# Reading the interface between a minibinder and a DUF4468 protein

The starting design is a 93-residue helical minibinder that lays its third helix across loops and strands of a DUF4468 domain-containing protein from an unclassified Flavobacterium. All structures and binding effects here are predictions; nothing has been measured.

Target: MKKLLYMLFLISSVSYAQTLSVTPDGLRNPNDPEKTFVVLNLEGKTAKQLFDGSVKYITKNYQNPDKVIKGKIENEYIKFTTHIADFIIIKNSFAKVPITADYTVELNFKDGKVRYEVISLDMYDKSGRYKLHFKGEGAFSGYYIYNNKEELKKPEAKTALENYFNIKIENLLKTLQNPTEDNW

Starting design: GWKLNLKIARKILKNVNKGNIAGIRKNIKKLLKEIPKLAKKVDPDNEEQMTILSDADYVLHLILFDLDNTPLAFIRRQMIKMIKAFKKQAALS

Binder helices 2 and 3 meet the target's Phe140, while helices 3 and 4 gather around its Phe94. Helix 3 also forms salt bridges with the target's Arg129 and Lys153. Each design below alters the best one so far, the current lead.

## N20D

Binder Asn20 lies in a loop with no lasting target contact. Is N20D predicted to bind more or less avidly than the start?

About equally. Aspartate makes no lasting contact either, and the start remains the lead.

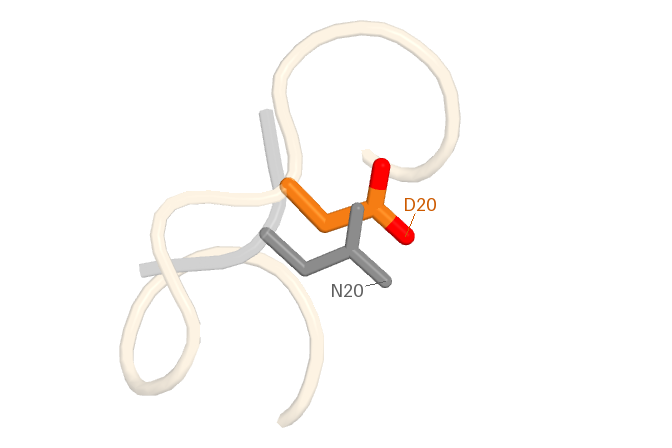
N20D, with the old side chain gray and the new one orange; target residues, blue in close-ups, are too distant to appear here. Throughout, dashed lines are the polar contacts of just the one model drawn; a bond that most other predictions lack is treated as absent in the text.

## I35Y/H61L/Q78E

Binder Ile35 rests on target Phe140, His61 hydrogen-bonds to target Arg129, and Gln78 grazes target Phe94 and Ala95. Would these swaps leave predicted binding unaffected?

No, it drops sharply, and they are discarded. The binder has no reliable placement, so no contact or single swap can be blamed.

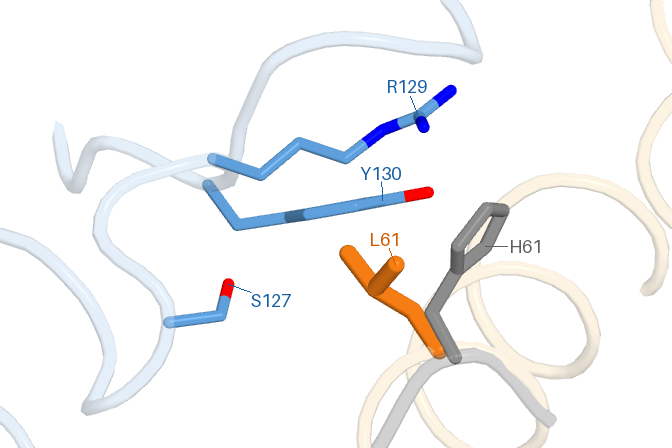
H61L beside target Ser127, Arg129 and Tyr130.

## E47N/M50F/K81R

Binder Glu47 pairs with target Lys153, Met50 touches target Ala139, and Lys81 hydrogen-bonds to the backbone of target Phe94. Is this design likely to gain or lose affinity?

It is predicted to lose affinity and is dropped. Binder Arg81 keeps the lysine's contacts, but Asn47 loses the salt bridge and Phe50 only brushes target Ala139. Either loss might contribute.

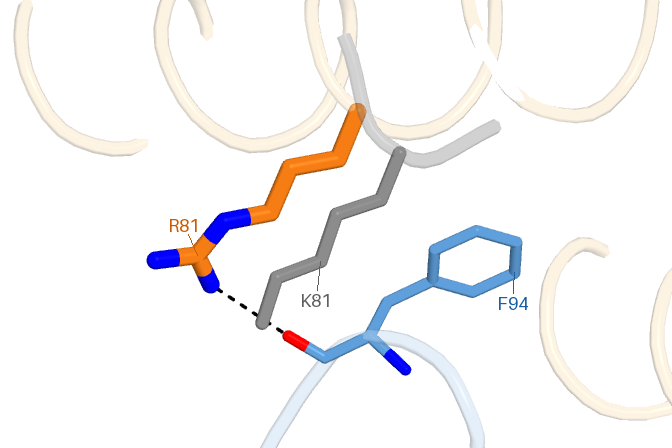
K81R beside target Phe94.

## A73K

Binder Ala73, in helix 4, does not engage the target. Which way does A73K move predicted binding?

Neither way, so the lead stands. Lysine finds no steady partner, which probably explains the indifference.

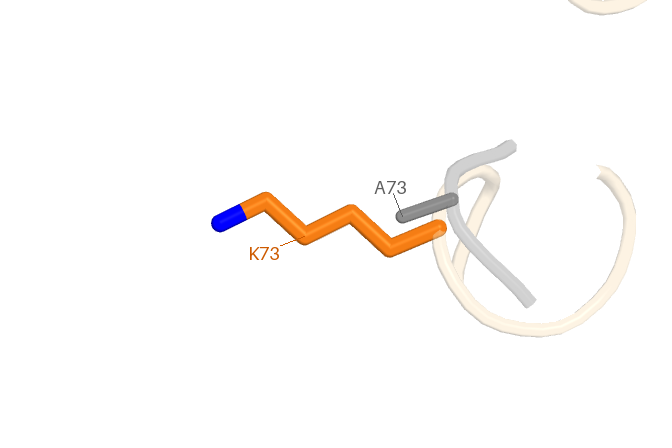
A73K, with no target residue near enough to draw.

## I52V/D57Q/Y58N

In binder helix 3, Ile52 grazes target Phe94, Asp57 forms a salt bridge with target Arg129, and Tyr58 lies against target Val97, Asp125 and Tyr130. Should this design bind more or less avidly than the current lead?

More avidly, by prediction, and all three swaps carry forward. Binder Val52 still grazes target Phe94. Gln57 gives up the salt bridge but retains contacts with target Tyr130 and Phe140, while Asn58 settles against target Tyr130 and Tyr143. A smaller polar residue may fit better at 58, though this design cannot separate the swaps.

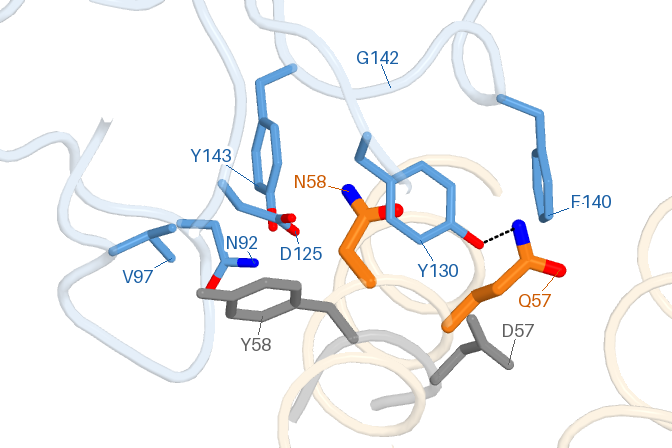
Y58N and D57Q among target residues including Tyr130, Phe140 and Tyr143.

## D55N

Binder Asp55 nestles against target Asn92, Ser93 and Phe94, hydrogen-bonding to the first two. Would D55N leave predicted binding unaffected?

Yes, essentially, and aspartate stays. Asparagine also bonds to target Asn92 and Ser93, suggesting that shape and hydrogen bonding matter more here than charge.

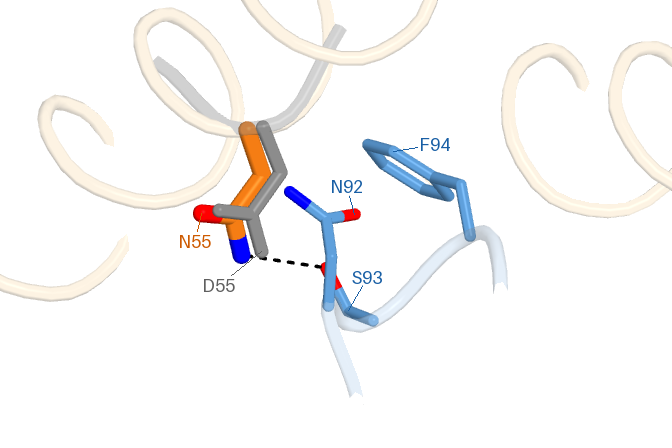
D55N beside target Asn92, Ser93 and Phe94.

## E47Q

Binder Glu47 pairs with target Lys153 but also sits near the target's negatively charged Glu151. Is E47Q likely to gain or lose affinity?

Neither: computed affinity holds, and the lead is unchanged. Glutamine has no steady contact, and several hydrogen bonds rearrange elsewhere. Losing an attraction and a repulsion together may roughly balance out.

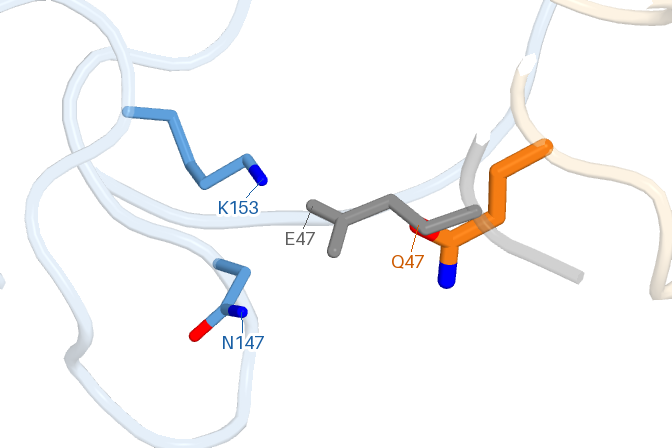
E47Q with target Asn147 and Lys153.

## I35E

Binder Ile35, in helix 2, leans on target Phe140. In which direction does I35E shift modelled binding?

There is no appreciable shift, and isoleucine stays. Glutamate lets go of the ring, so this particular contact appears dispensable.

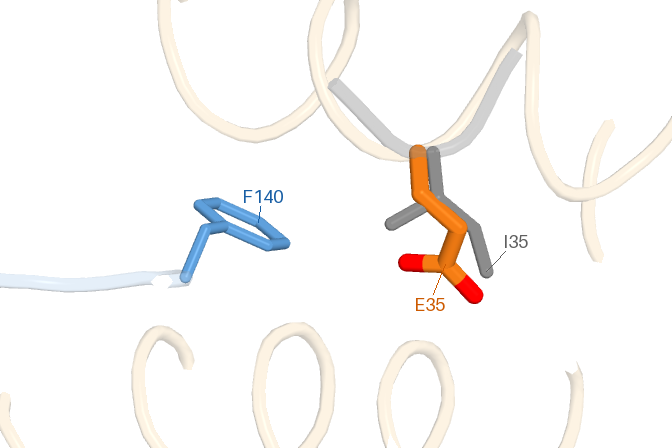
I35E with target Phe140.

## L62R

Binder Leu62, in helix 3, sits against target Val97 and Asp125. Is L62R expected to bind more or less avidly?

Less avidly, so leucine stays. Arginine trades that packing for a hydrogen bond to the backbone of target Lys96, and binder Phe65 parts from target Lys126. A long, charged chain seems a poor replacement for leucine's hydrophobic fit.

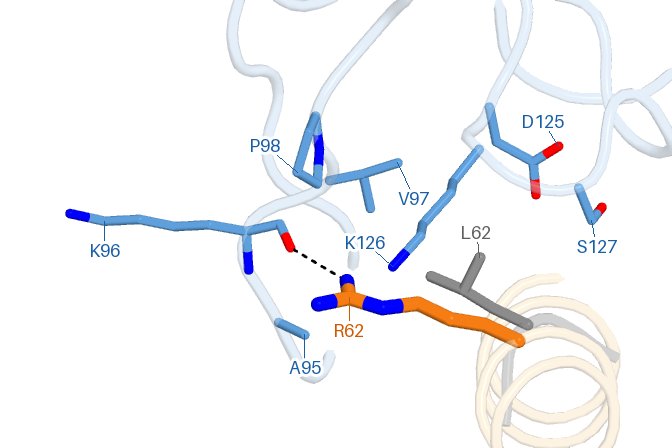
L62R among target residues including Lys96, Val97 and Asp125.

## M50W/F65S/A85M

Binder Met50 touches target Phe140, Phe65 covers target Lys126 and Ser127, and Ala85 meets target Phe94. Would predicted binding be unaffected by these swaps?

No, it falls steeply, and the lead stands. Binder Trp50 and Met85 still reach their phenylalanines, but Ser65 retains only target Ser127, and binder Ser54 loses its hydrogen bond to target Ala139. Added bulk, lost packing or both could be responsible.

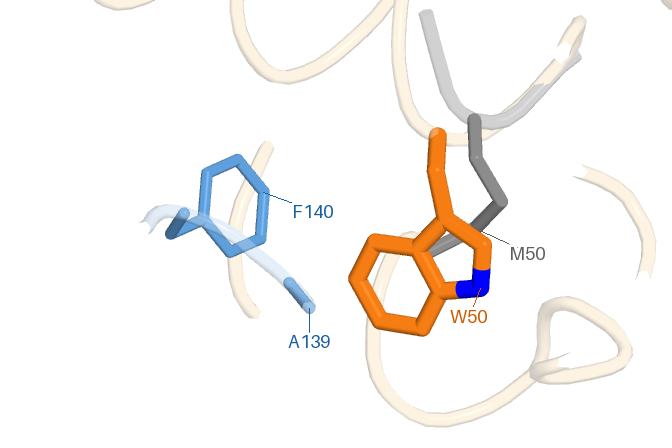
M50W beside target Ala139 and Phe140.

## E47Y/L53M/N58Y

Binder Glu47 pairs with target Lys153, Leu53 contacts target Phe140, and Asn58 meets target Tyr130 and Tyr143. Is a gain or a loss of affinity likely?

A large loss is predicted, and nothing is kept. Binder Tyr47 has no steady partner, Met53 stays on target Phe140, and Tyr58 returns to target Val97 and Asp125, leaving Tyr143. This fits the idea that tyrosine suits position 58 poorly, although the other swaps may share the blame.

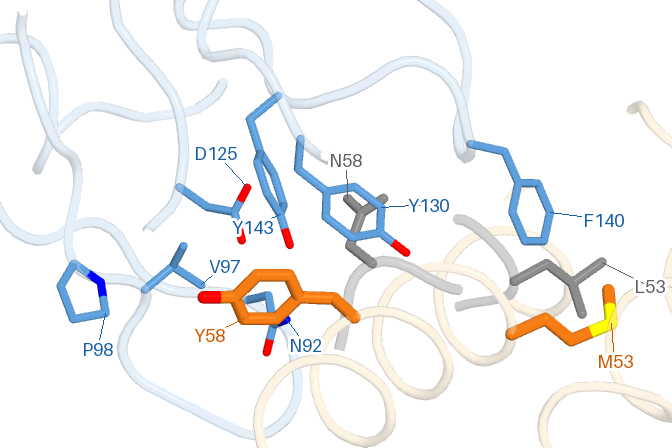
N58Y and L53M with target residues including Val97, Asp125, Tyr130 and Phe140.

## N58Q

Binder Asn58 lies against target Tyr130 and Tyr143 without a steady hydrogen bond across the interface. Which way does N58Q move predicted binding?

Upward, and this design becomes the current lead. Glutamine keeps both tyrosine contacts and adds hydrogen bonds to target Asn92 and the backbone of target Gly142. Its extra methylene probably brings the amide within reach of these partners.

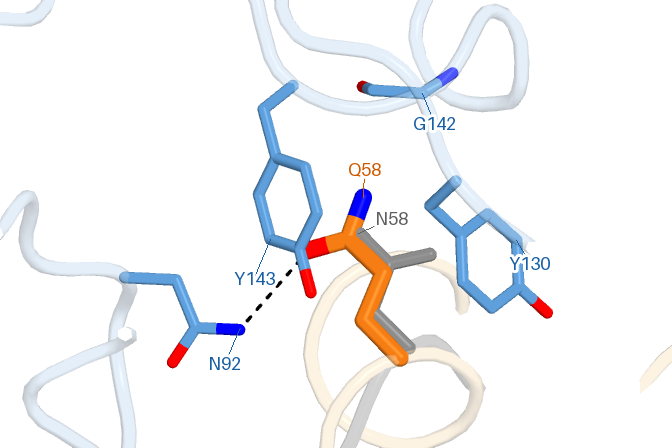
N58Q among target Asn92, Tyr130, Gly142 and Tyr143.

## A39E/M50F/L62V

Binder Ala39 and Met50 both touch target Phe140, while Leu62 contacts target Val97 and Asp125. Should this design bind more or less avidly?

Far less avidly, by prediction, so it is set aside. Binder Glu39 puts a charge against target Phe140, Phe50 merely skims target Gly138, and Val62 loses target Val97. Poorer hydrophobic packing is a plausible cause, with no swap singled out.

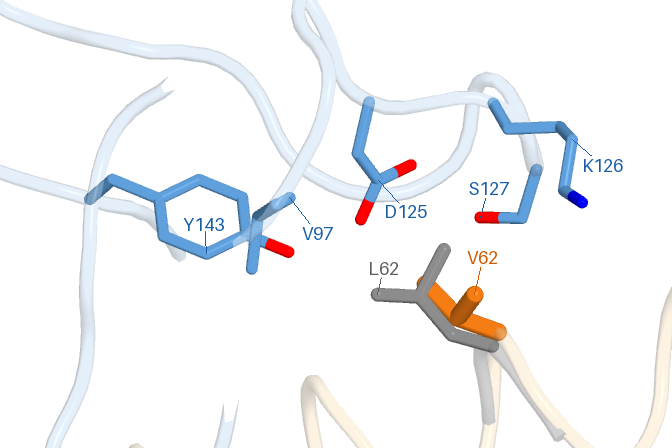
L62V with target residues including Val97, Asp125 and Lys126.

## L92A

Binder Leu92, near the end of the chain in helix 4, has no regular target partner. Would L92A leave computed binding unaffected?

Yes, essentially, and the lead is retained. Alanine likewise makes no steady contact, so the position probably contributes little to the interface.

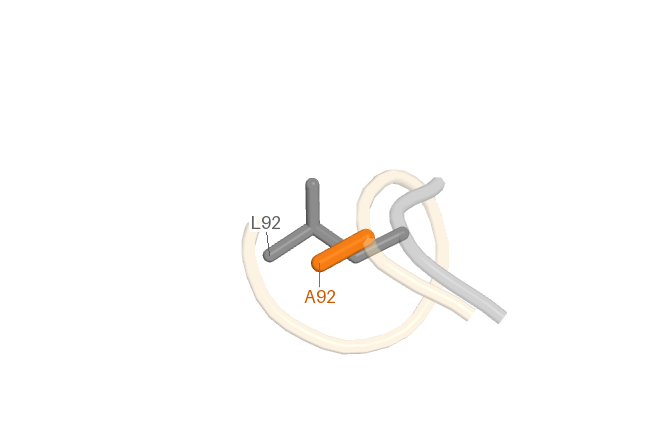
L92A, with no target residue close enough to show.

## S54L/Q58L/H61E

Binder Ser54 hydrogen-bonds to target Ala139, Gln58 to target Asn92 and Gly142, and His61 to target Tyr130. Is this design likely to gain or lose affinity?

It is expected to lose affinity and is not kept. Both leucines pack against the target, but their side chains cannot hydrogen-bond, and binder Gln57 loses its bond to target Tyr130. Binder Glu61 gains a salt bridge with target Arg129, apparently too little to compensate.

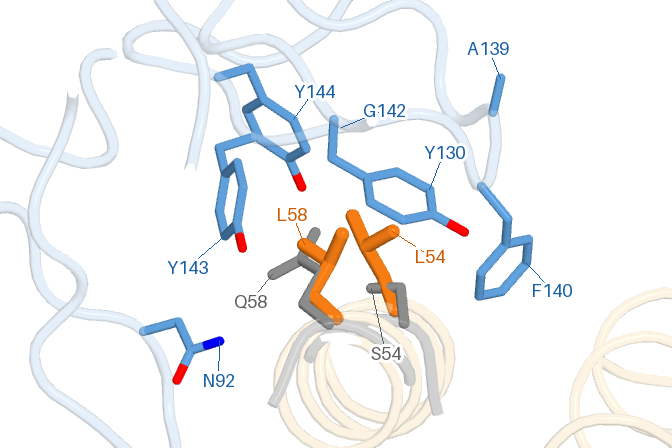
Q58L and S54L with target residues including Asn92, Tyr130, Ala139 and Gly142.

## D55T

Binder Asp55 hydrogen-bonds to target Asn92 and to both the side chain and backbone of target Ser93. In which direction does D55T move predicted binding?

Downward, so aspartate stays. Threonine bonds to target Asn92 but no longer to Ser93. Since the tolerated asparagine keeps a bond to that serine, its loss is the likely cost.

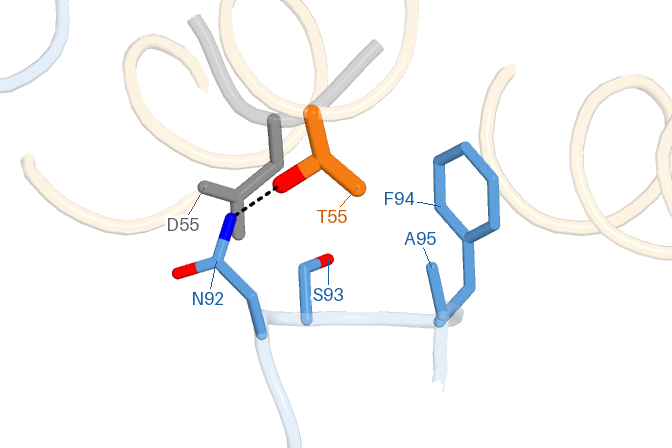
D55T beside target Asn92, Ser93, Phe94 and Ala95.

## I52V/D57Q/Y58Q and what the target wants

The best design carries I52V/D57Q/Y58Q. It is predicted to bind far better than the start, with a confidently modelled interface.

Final design: GWKLNLKIARKILKNVNKGNIAGIRKNIKKLLKEIPKLAKKVDPDNEEQMTVLSDAQQVLHLILFDLDNTPLAFIRRQMIKMIKAFKKQAALS

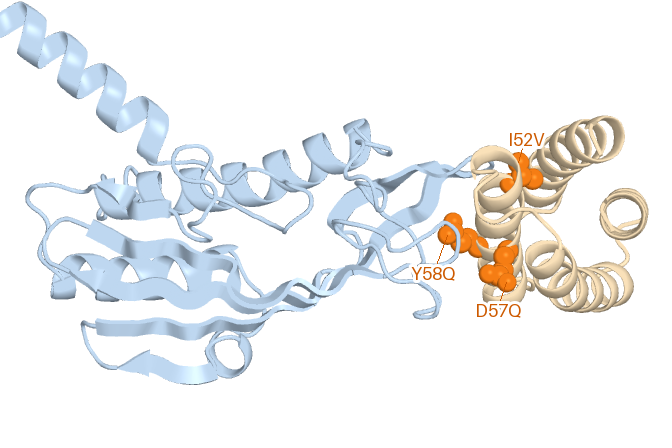
The final complex, with the target pale blue, the binder pale orange and side chains that differ from the start as orange spheres.

The predictions favor a binder helix with a polar center and hydrophobic flanks. Glutamine at binder position 58 has the clearest support, touching two target tyrosines while bonding to target Asn92 and Gly142. Position 55 suits aspartate or asparagine, which bond to target Ser93. Binder Ser54, Gln57 and His61 complete the network, though their individual worth is untested.

On the flanks, binder Ala39, Met50 and Leu53 meet target Phe140, while binder Ala56, Lys81, Met82 and Ala85 surround target Phe94. Binder Leu62 covers target Val97, and Phe65 rests on target Lys126 and Ser127. The single swaps at binder positions 20, 35, 47, 73 and 92 make little predicted difference.

The predictions argue against threonine at 55 and arginine at 62. More tentatively, because these swaps come only in combinations, they also disfavor aromatic residues at 50, tyrosine at 58, and leucine in place of the hydrogen-bonding side chains at 54 and 58.